Substitutions in a nanobody against an archaeal DUF2096 domain-containing protein

Target, a DUF2096 domain-containing protein from Archaea: MSSYENVWRALAELITEFRRRNLGIPPQVMDDLRSAKTLIEVLKLDPSVVETTERIEGYLRNVESYLLPVVQNEFEPSAAEEWMRRVEEAWRVLPRAREAPIRFVPGLPRGQHWVRIRVEELLNVDEVGEMAEEEGVSWRIEEDGYVLVYGEGTKVKSLIKRIAKKLRNEGEAV

Starting nanobody, numbered sequentially along the chain: QVQLQESGGGLVQAGGSLRLSCAASGSISSINSMGWYRQAPGKQREFVAISNDTYEYYAGSVKGRFTISRDNAKNTVYLQMNSLEPEDTAVYYCNVFASYVLYWGQGTQVTVSA

This is the structural model for those sequences.
Amino acid sequence: MSSYENVWRALAELITEFRRRNLGIPPQVMDDLRSAKTLIEVLKLDPSVVETTERIEGYLRNVESYLLPVVQNEFEPSAAEEWMRRVEEAWRVLPRAREAPIRFVPGLPRGQHWVRIRVEELLNVDEVGEMAEEEGVSWRIEEDGYVLVYGEGTKVKSLIKRIAKKLRNEGEAV
Amino acid sequence: QVQLQESGGGLVQAGGSLRLSCAASGSISSINSMGWYRQAPGKQREFVAISNDTYEYYAGSVKGRFTISRDNAKNTVYLQMNSLEPEDTAVYYCNVFASYVLYWGQGTQVTVSA
Repeated sequence: MSSYENVWRALAELITEFRRRNLGIPPQVMDDLRSAKTLIEVLKLDPSVVETTERIEGYLRNVESYLLPVVQNEFEPSAAEEWMRRVEEAWRVLPRAREAPIRFVPGLPRGQHWVRIRVEELLNVDEVGEMAEEEGVSWRIEEDGYVLVYGEGTKVKSLIKRIAKKLRNEGEAV
Repeated sequence: QVQLQESGGGLVQAGGSLRLSCAASGSISSINSMGWYRQAPGKQREFVAISNDTYEYYAGSVKGRFTISRDNAKNTVYLQMNSLEPEDTAVYYCNVFASYVLYWGQGTQVTVSA
């Protein structure tokens, strides 16, 4: 479970409270929140990408750097203190040591990038296969039901980001 | 602990300009954002501008007239105020958000005469 999702959720809930209070939210804050969510989904699919964690943190920090000063100024002191504590606690559980991916996939050419994707109700094998073919990425169904995607690193990363955006849009209630 | 020192306030004629500065000192490990608020007599303190590592955001009433900027090497935030109007008269407070604490300065008075 990505603990960045907990931070994201706390900030999204705070944004809902801003709307209830009729407080303004800059478009850039919403853009950063969406970018963070996309990268959180990327991280779930490919936990080995360290650069993604730095970018997630940057986006979430930008969001809170607007929201929390406004909370301090606009909210009742006890409510402001509660929100500050909630956001800080969400960060405090970060990050867990990454689960090791499967280190070796038999039969792949040396130097290829690969990701194993668990298909679920919101994403099916046919959709993954079609997107992989469009991106020039090879794919196959593994014996355990996962879909393995593999190929040139930049193409695989592009595919994963595309899948993550689809999952973000289909799973997002806000 | 973090100490904030504002400077640059004063009396100015309508249409004039002022530049406020706020230097942060003390035990600062990292600063997430710096900003400006203001409070006119008899009113609640209101947001003016904020700067983080990525963007600046302004209250609608000052957008296009005020510019926030930062010198991260000096932990200093500036507010360039142009085309000042009498309704800009207020005590201006800087703030710093760092390590989940919001620090406030003592304020500096800006008075804009007609």

Every structure and binding outcome here was computed, not measured.

1. The first design combined Asn52→Ser and Tyr57→Gly in the nanobody's CDR2 and was predicted to diminish binding sharply. Asn52 had hydrogen-bonded to target Ser65, while Tyr57 lay against target Pro26 and Tyr66. With both shortened, the nanobody could not be placed reliably. Either loss may have been responsible, and the starting sequence remained the incumbent.

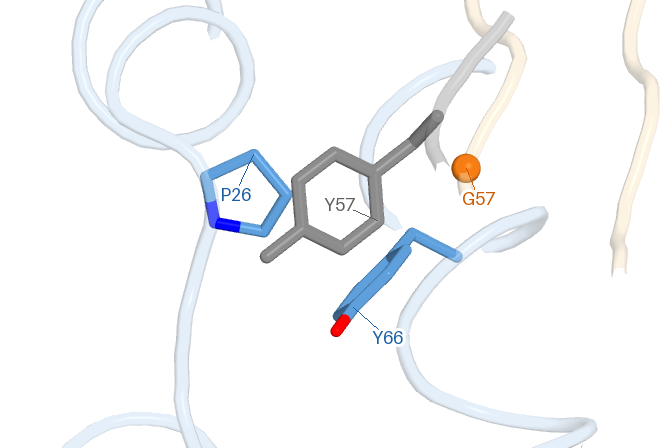
Tyr57→Gly beside target Pro26 and Tyr66, with the old residue gray, the new one orange and the target's residues blue. These views use one predicted model apiece and draw its polar contacts as dashes; only those that persist from model to model count as bonds in the text.

2. With Tyr55→Phe in CDR2, the modelled interaction got stronger. The tyrosine had touched target Asn62 and hydrogen-bonded to its backbone. Lacking the hydroxyl, the ring instead met target Pro26, Gln28 and Val29, where proline and valine probably offered a good surface for a nonpolar side chain. This design became the incumbent.

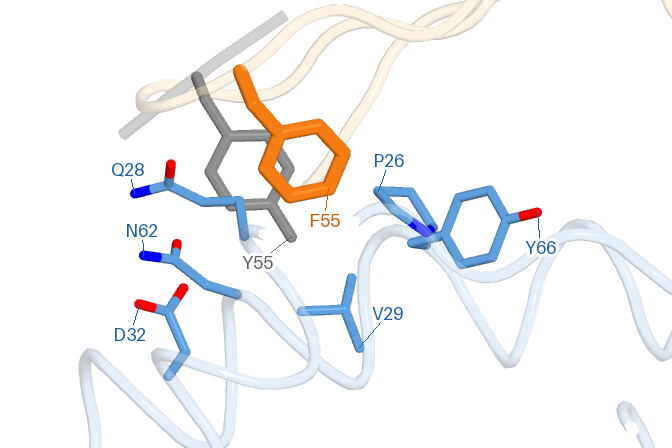
Tyr55→Phe among target Pro26, Gln28, Val29 and Asn62.

3. Pairing Asn32→Tyr in CDR1 with Phe97→Val in CDR3 made the modelled interaction far weaker. Asn32 had only grazed target Ser65, but Phe97 had covered target Ser65, Leu68, Pro69 and Met84. No dependable complex emerged. Valine may have left that largely hydrophobic patch unfilled, or tyrosine may have crowded the interface. Neither was kept.

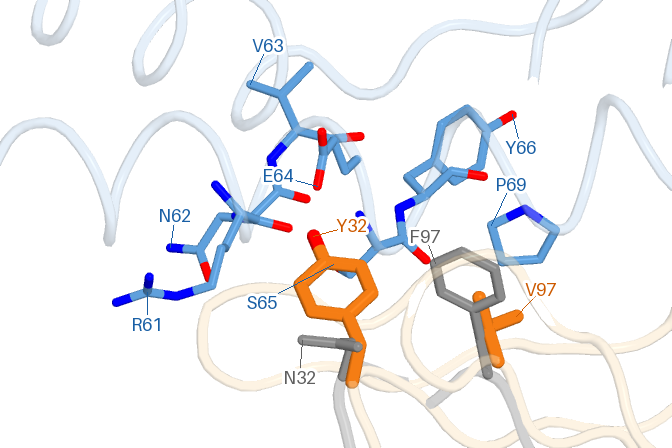
Asn32→Tyr and Phe97→Val, laid onto the earlier pose near target Arg61, Ser65 and Pro69.

4. Asn52→Asp in CDR2 was predicted to diminish binding greatly. The asparagine had hydrogen-bonded to target Ser65 and the backbone of target Asn62, whereas the variant had no trustworthy placement. Aspartate is similar in shape but negatively charged, and its side chain cannot donate a hydrogen bond, which suggests that the neutral amide mattered. Asn52 stayed.

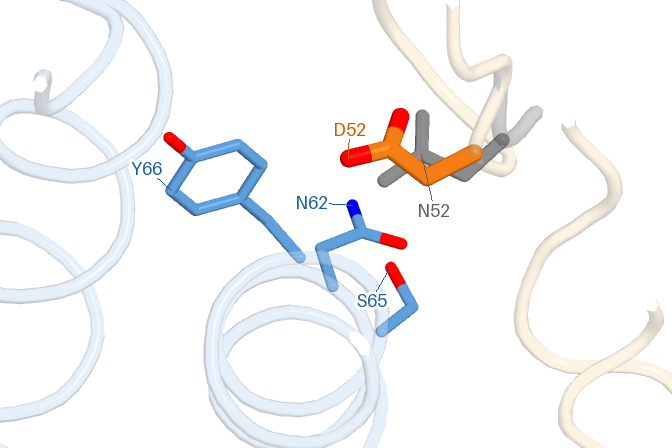
Asn52→Asp, superimposed on the earlier pose with target Asn62, Ser65 and Tyr66.

5. Tyr57→Phe, also in CDR2, was predicted to boost binding. The ring held on to target Pro26 and Tyr66 and additionally reached target Gly24 and Ile25, while framework Trp104 came against target Asn73. Removing the hydroxyl may have let the ring settle more fully onto this mostly nonpolar surface. Phe57 joined Phe55 in the incumbent.

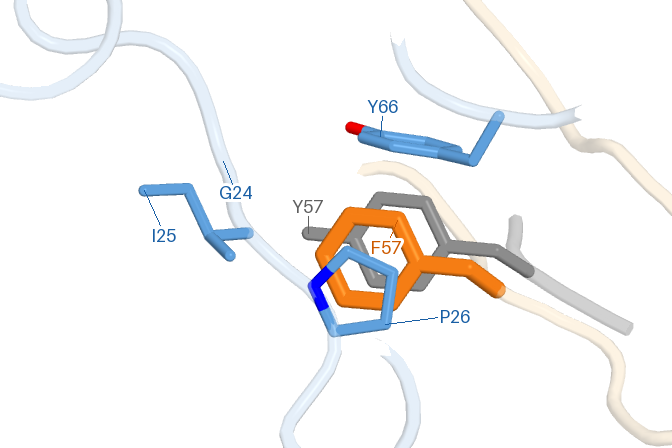
Tyr57→Phe with target Gly24, Ile25, Pro26 and Tyr66.

6. After Tyr100→Phe in CDR3, the modelled interaction got weaker. Tyrosine had rested on target Glu64 and Leu68 and hydrogen-bonded to the glutamate. Phenylalanine lost that bond but extended to target Val87, Glu88 and Trp91, and nanobody Arg45 and Asn52 gained hydrogen bonds to target Asn73 and Asn62, respectively. The contacts did not clearly explain the decline, and the incumbent kept Tyr100.

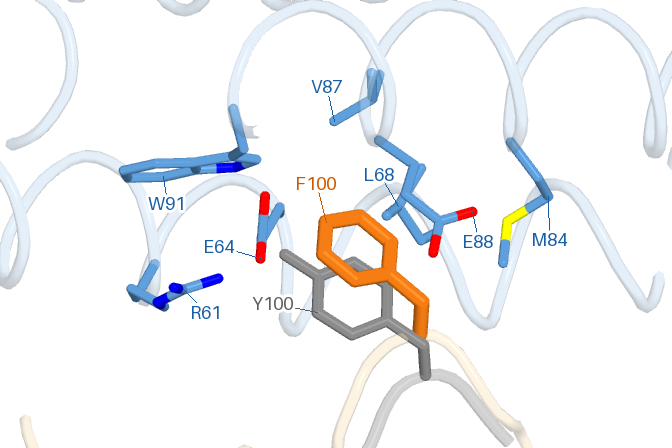
Tyr100→Phe amid target Glu64, Leu68, Val87, Glu88 and Trp91.

7. The CDR2 substitution Ile50→Tyr was predicted to diminish binding. Isoleucine had leaned on target Tyr66. Tyrosine touched both Ser65 and Tyr66 of the target, hydrogen-bonding to their backbones and to the serine side chain, while nanobody Phe57 lost target Gly24. The new bonds may not have repaid the cost of taking a hydroxyl out of water. The design was set aside.

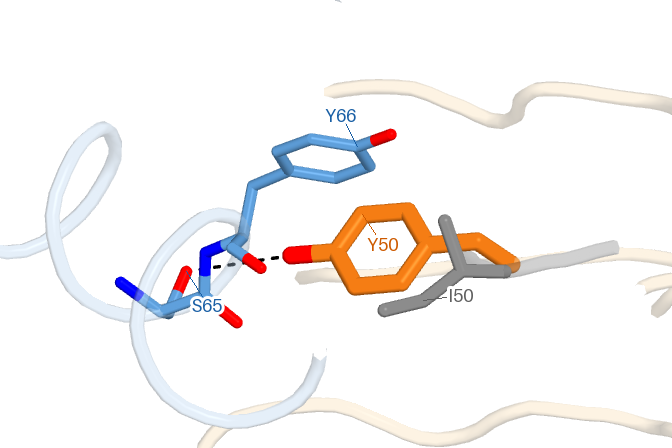
Ile50→Tyr next to target Ser65 and Tyr66.

8. Phe55→Trp strengthened the modelled interaction. This CDR2 position gave up target Pro26, retained Gln28 and Val29, reached Asn62 and hydrogen-bonded to Asp32. Tryptophan offers a broad ring with an NH donor, which plausibly suited a nonpolar patch bordered by a carboxylate. Elsewhere, nanobody Asn32 touched target Ser65 and bonded to the backbone of target Arg61, and the backbone of nanobody Arg45 bonded to target Asn73. Although nanobody Phe57 and Trp104 lost target Gly24 and Asn73, respectively, this became the incumbent.

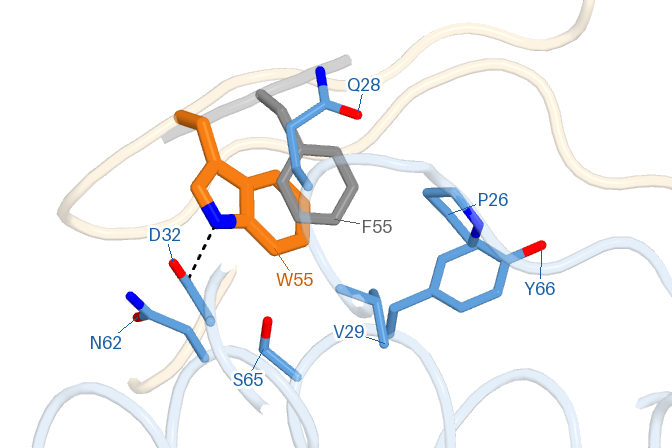
Phe55→Trp surrounded by target Pro26, Gln28, Val29, Asp32 and Asn62.

9. Ile50→Phe left predicted binding essentially unchanged. Both side chains lay against target Ser65 and Tyr66. Nanobody Trp55 added packing against target Asp32, and Phe57 against target Gln28 and Val29, but nanobody Asn32 lost its contacts and Arg45 its backbone bond. A ring evidently fitted, pointing to the hydroxyl as tyrosine's likely drawback here. The incumbent stood.

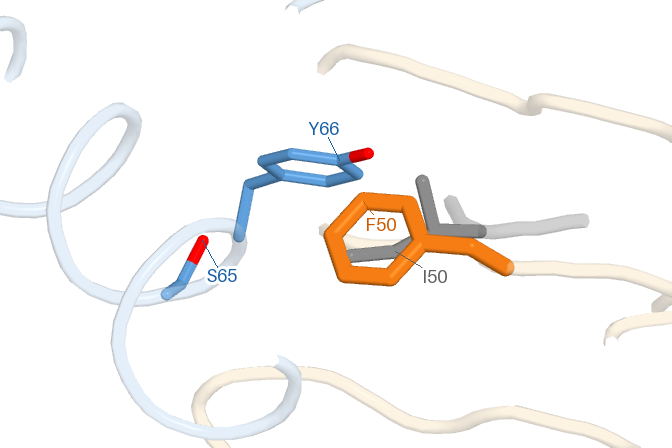
Ile50→Phe alongside target Ser65 and Tyr66.

10. With Ser33→Asn in CDR1, the modelled interaction became weaker. Asparagine touched target Ser65 just as serine had. Nanobody Tyr100 gained packing against target Trp91, but Asn32 parted from target Arg61 and Ser65, and Phe97 from target Pro69. The larger side chain may have been awkward so close to the target helix, and it was not retained.

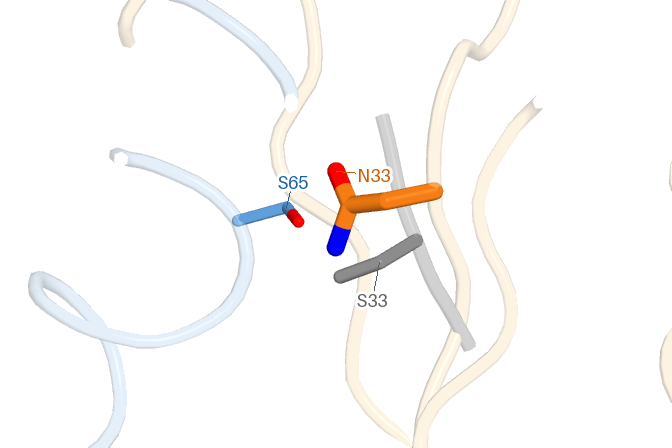
Ser33→Asn beside target Ser65.

11. Together, Ile50→Thr and Trp55→Asp in CDR2 were predicted to diminish binding severely. The nanobody adopted a different orientation, with Thr50 merely brushing target Arg61 and Asp55 forming a salt bridge to target Arg96. Gone were isoleucine's contacts with target Ser65 and Tyr66 and tryptophan's with target Gln28, Val29, Asp32 and Asn62. Lost hydrophobic surface was a plausible cause, though the two effects could not be separated. Both substitutions were dropped.

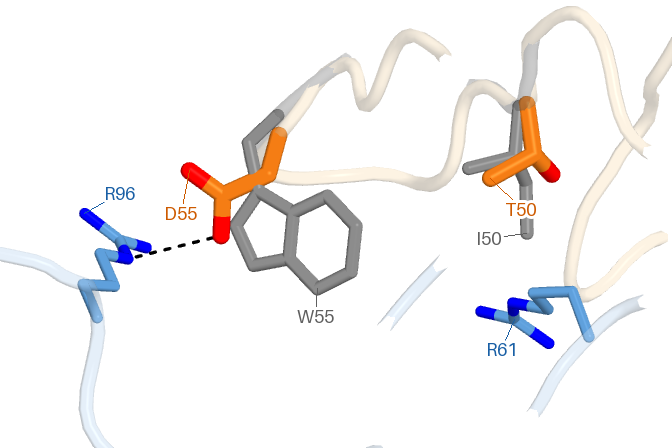
Ile50→Thr and Trp55→Asp near target Arg61 and Arg96, with the old binder laid onto the new pose.

12. Ser33→Thr made the modelled interaction much weaker. Contact with target Ser65 persisted and nanobody Tyr100 gained a hydrogen bond to target Arg61, while nanobody Asn32 again lost its contacts. These shifts hardly explained so large a fall. Since threonine and asparagine are both bulkier than serine, space at this CDR1 position was probably tight. Ser33 stayed.

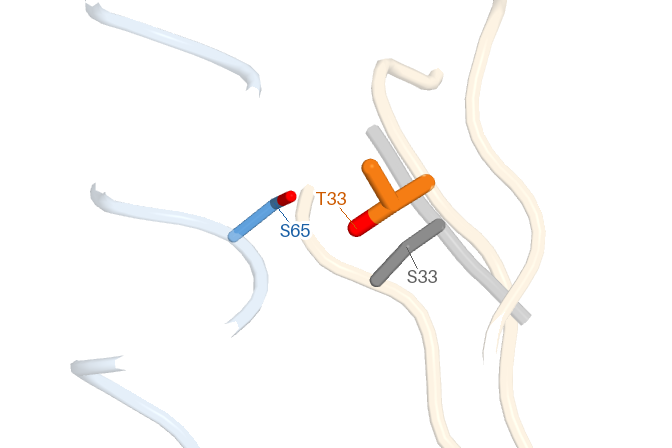
Ser33→Thr with target Ser65.

13. Tyr100→Arg in CDR3 made no appreciable difference to predicted binding. In the incumbent, tyrosine hydrogen-bonded to target Glu64 and Trp91 and lay against Glu64, Leu68, Met84 and Glu88, whereas arginine rested only on Trp91. Nanobody Asn32 also disengaged, and Phe97 lost target Pro69. Framework gains may have compensated: Tyr37 met target Pro69 and bonded to the backbone of target Val70, and Arg45 settled against target Asn73. The incumbent was retained.

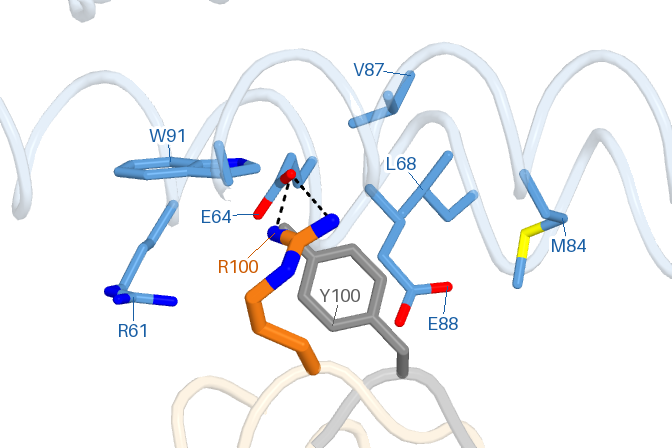
Tyr100→Arg among target Glu64, Leu68, Met84, Glu88 and Trp91.

14. Under Ile50→Leu, the modelled interaction held about steady. Leucine covered target Ser65 and Tyr66 as isoleucine had, although nanobody Asn52 no longer packed against target Asn62. As with phenylalanine, hydrophobic character seemed to matter more than exact shape at this CDR2 position. Ile50 remained.

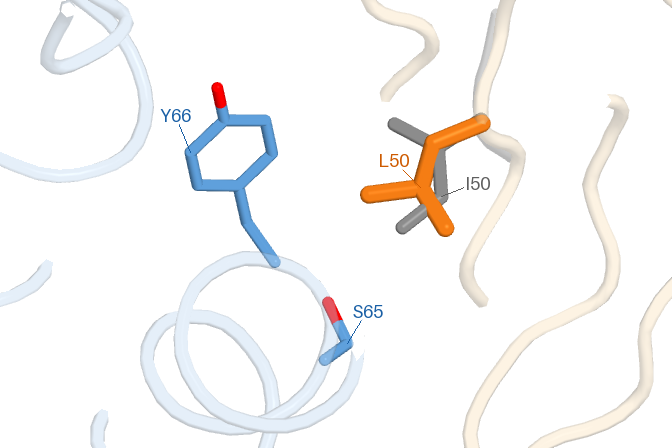
Ile50→Leu against target Ser65 and Tyr66.

15. Tyr100→Phe combined with Leu102→Val in CDR3 was predicted to boost binding. Phe100 gave up tyrosine's hydrogen bonds and its contact with target Met84, lying instead against target Glu64, Leu68, Val87, Glu88 and Trp91. Val102 preserved leucine's contacts with target Pro69 and Gln72, while nanobody Asn32 lost target Arg61 and Ser65. Phe100 had been unfavorable in design 6 with the same contacts, so the smaller valine, or the Trp55 acquired since, may have changed how well it fitted. Valine was never tried alone, and both substitutions entered the incumbent.

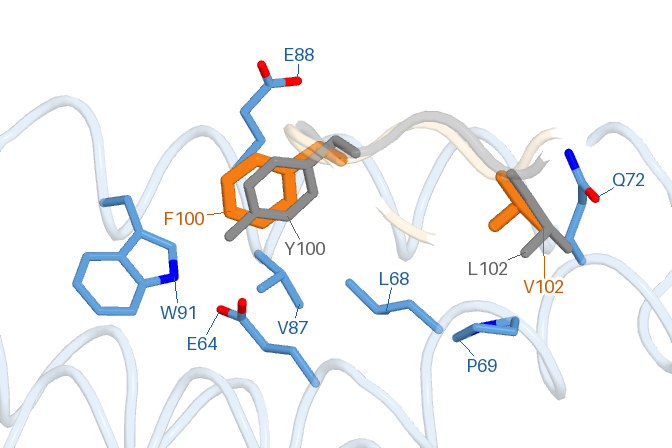
Tyr100→Phe and Leu102→Val with target Glu64, Leu68, Pro69, Gln72, Val87, Glu88 and Trp91.

Design 15 was the best overall, with far stronger predicted binding than the start and a confidently modelled interface. It carried Tyr55→Trp, Tyr57→Phe, Tyr100→Phe and Leu102→Val.

Final nanobody: QVQLQESGGGLVQAGGSLRLSCAASGSISSINSMGWYRQAPGKQREFVAISNDTWEFYAGSVKGRFTISRDNAKNTVYLQMNSLEPEDTAVYYCNVFASFVVYWGQGTQVTVSA

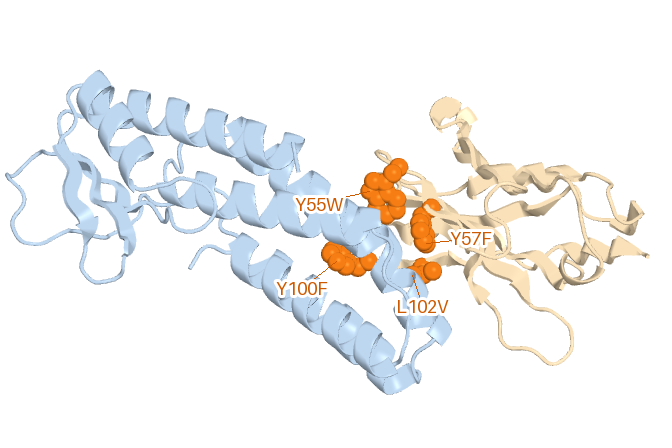
The whole final complex, with the target pale blue, the nanobody pale orange and the side chains that differ from the start as orange spheres.

Against this target, the predictions favored aromatic packing around well-placed neutral hydrogen-bonding groups. In CDR2, that meant tryptophan at 55 for target Gln28, Val29 and Asp32, phenylalanine at 57 for target Pro26 and Tyr66, asparagine at 52 for target Asn62 and Ser65, and a hydrophobic residue at 50. In CDR3, it meant Phe97 over target Leu68 and Pro69, with Phe100 and Val102 taken as a pair. Little Ser33 suited the approach to target Ser65, while framework Tyr37, Arg45 and Trp104 met target Asn73.

The predictions disfavored enlarging Ser33, putting aspartate at 52 or tyrosine at 50, and the paired substitutions that removed a ring from 55, 57 or 97. Extra contacts alone did not assure a stronger modelled interaction.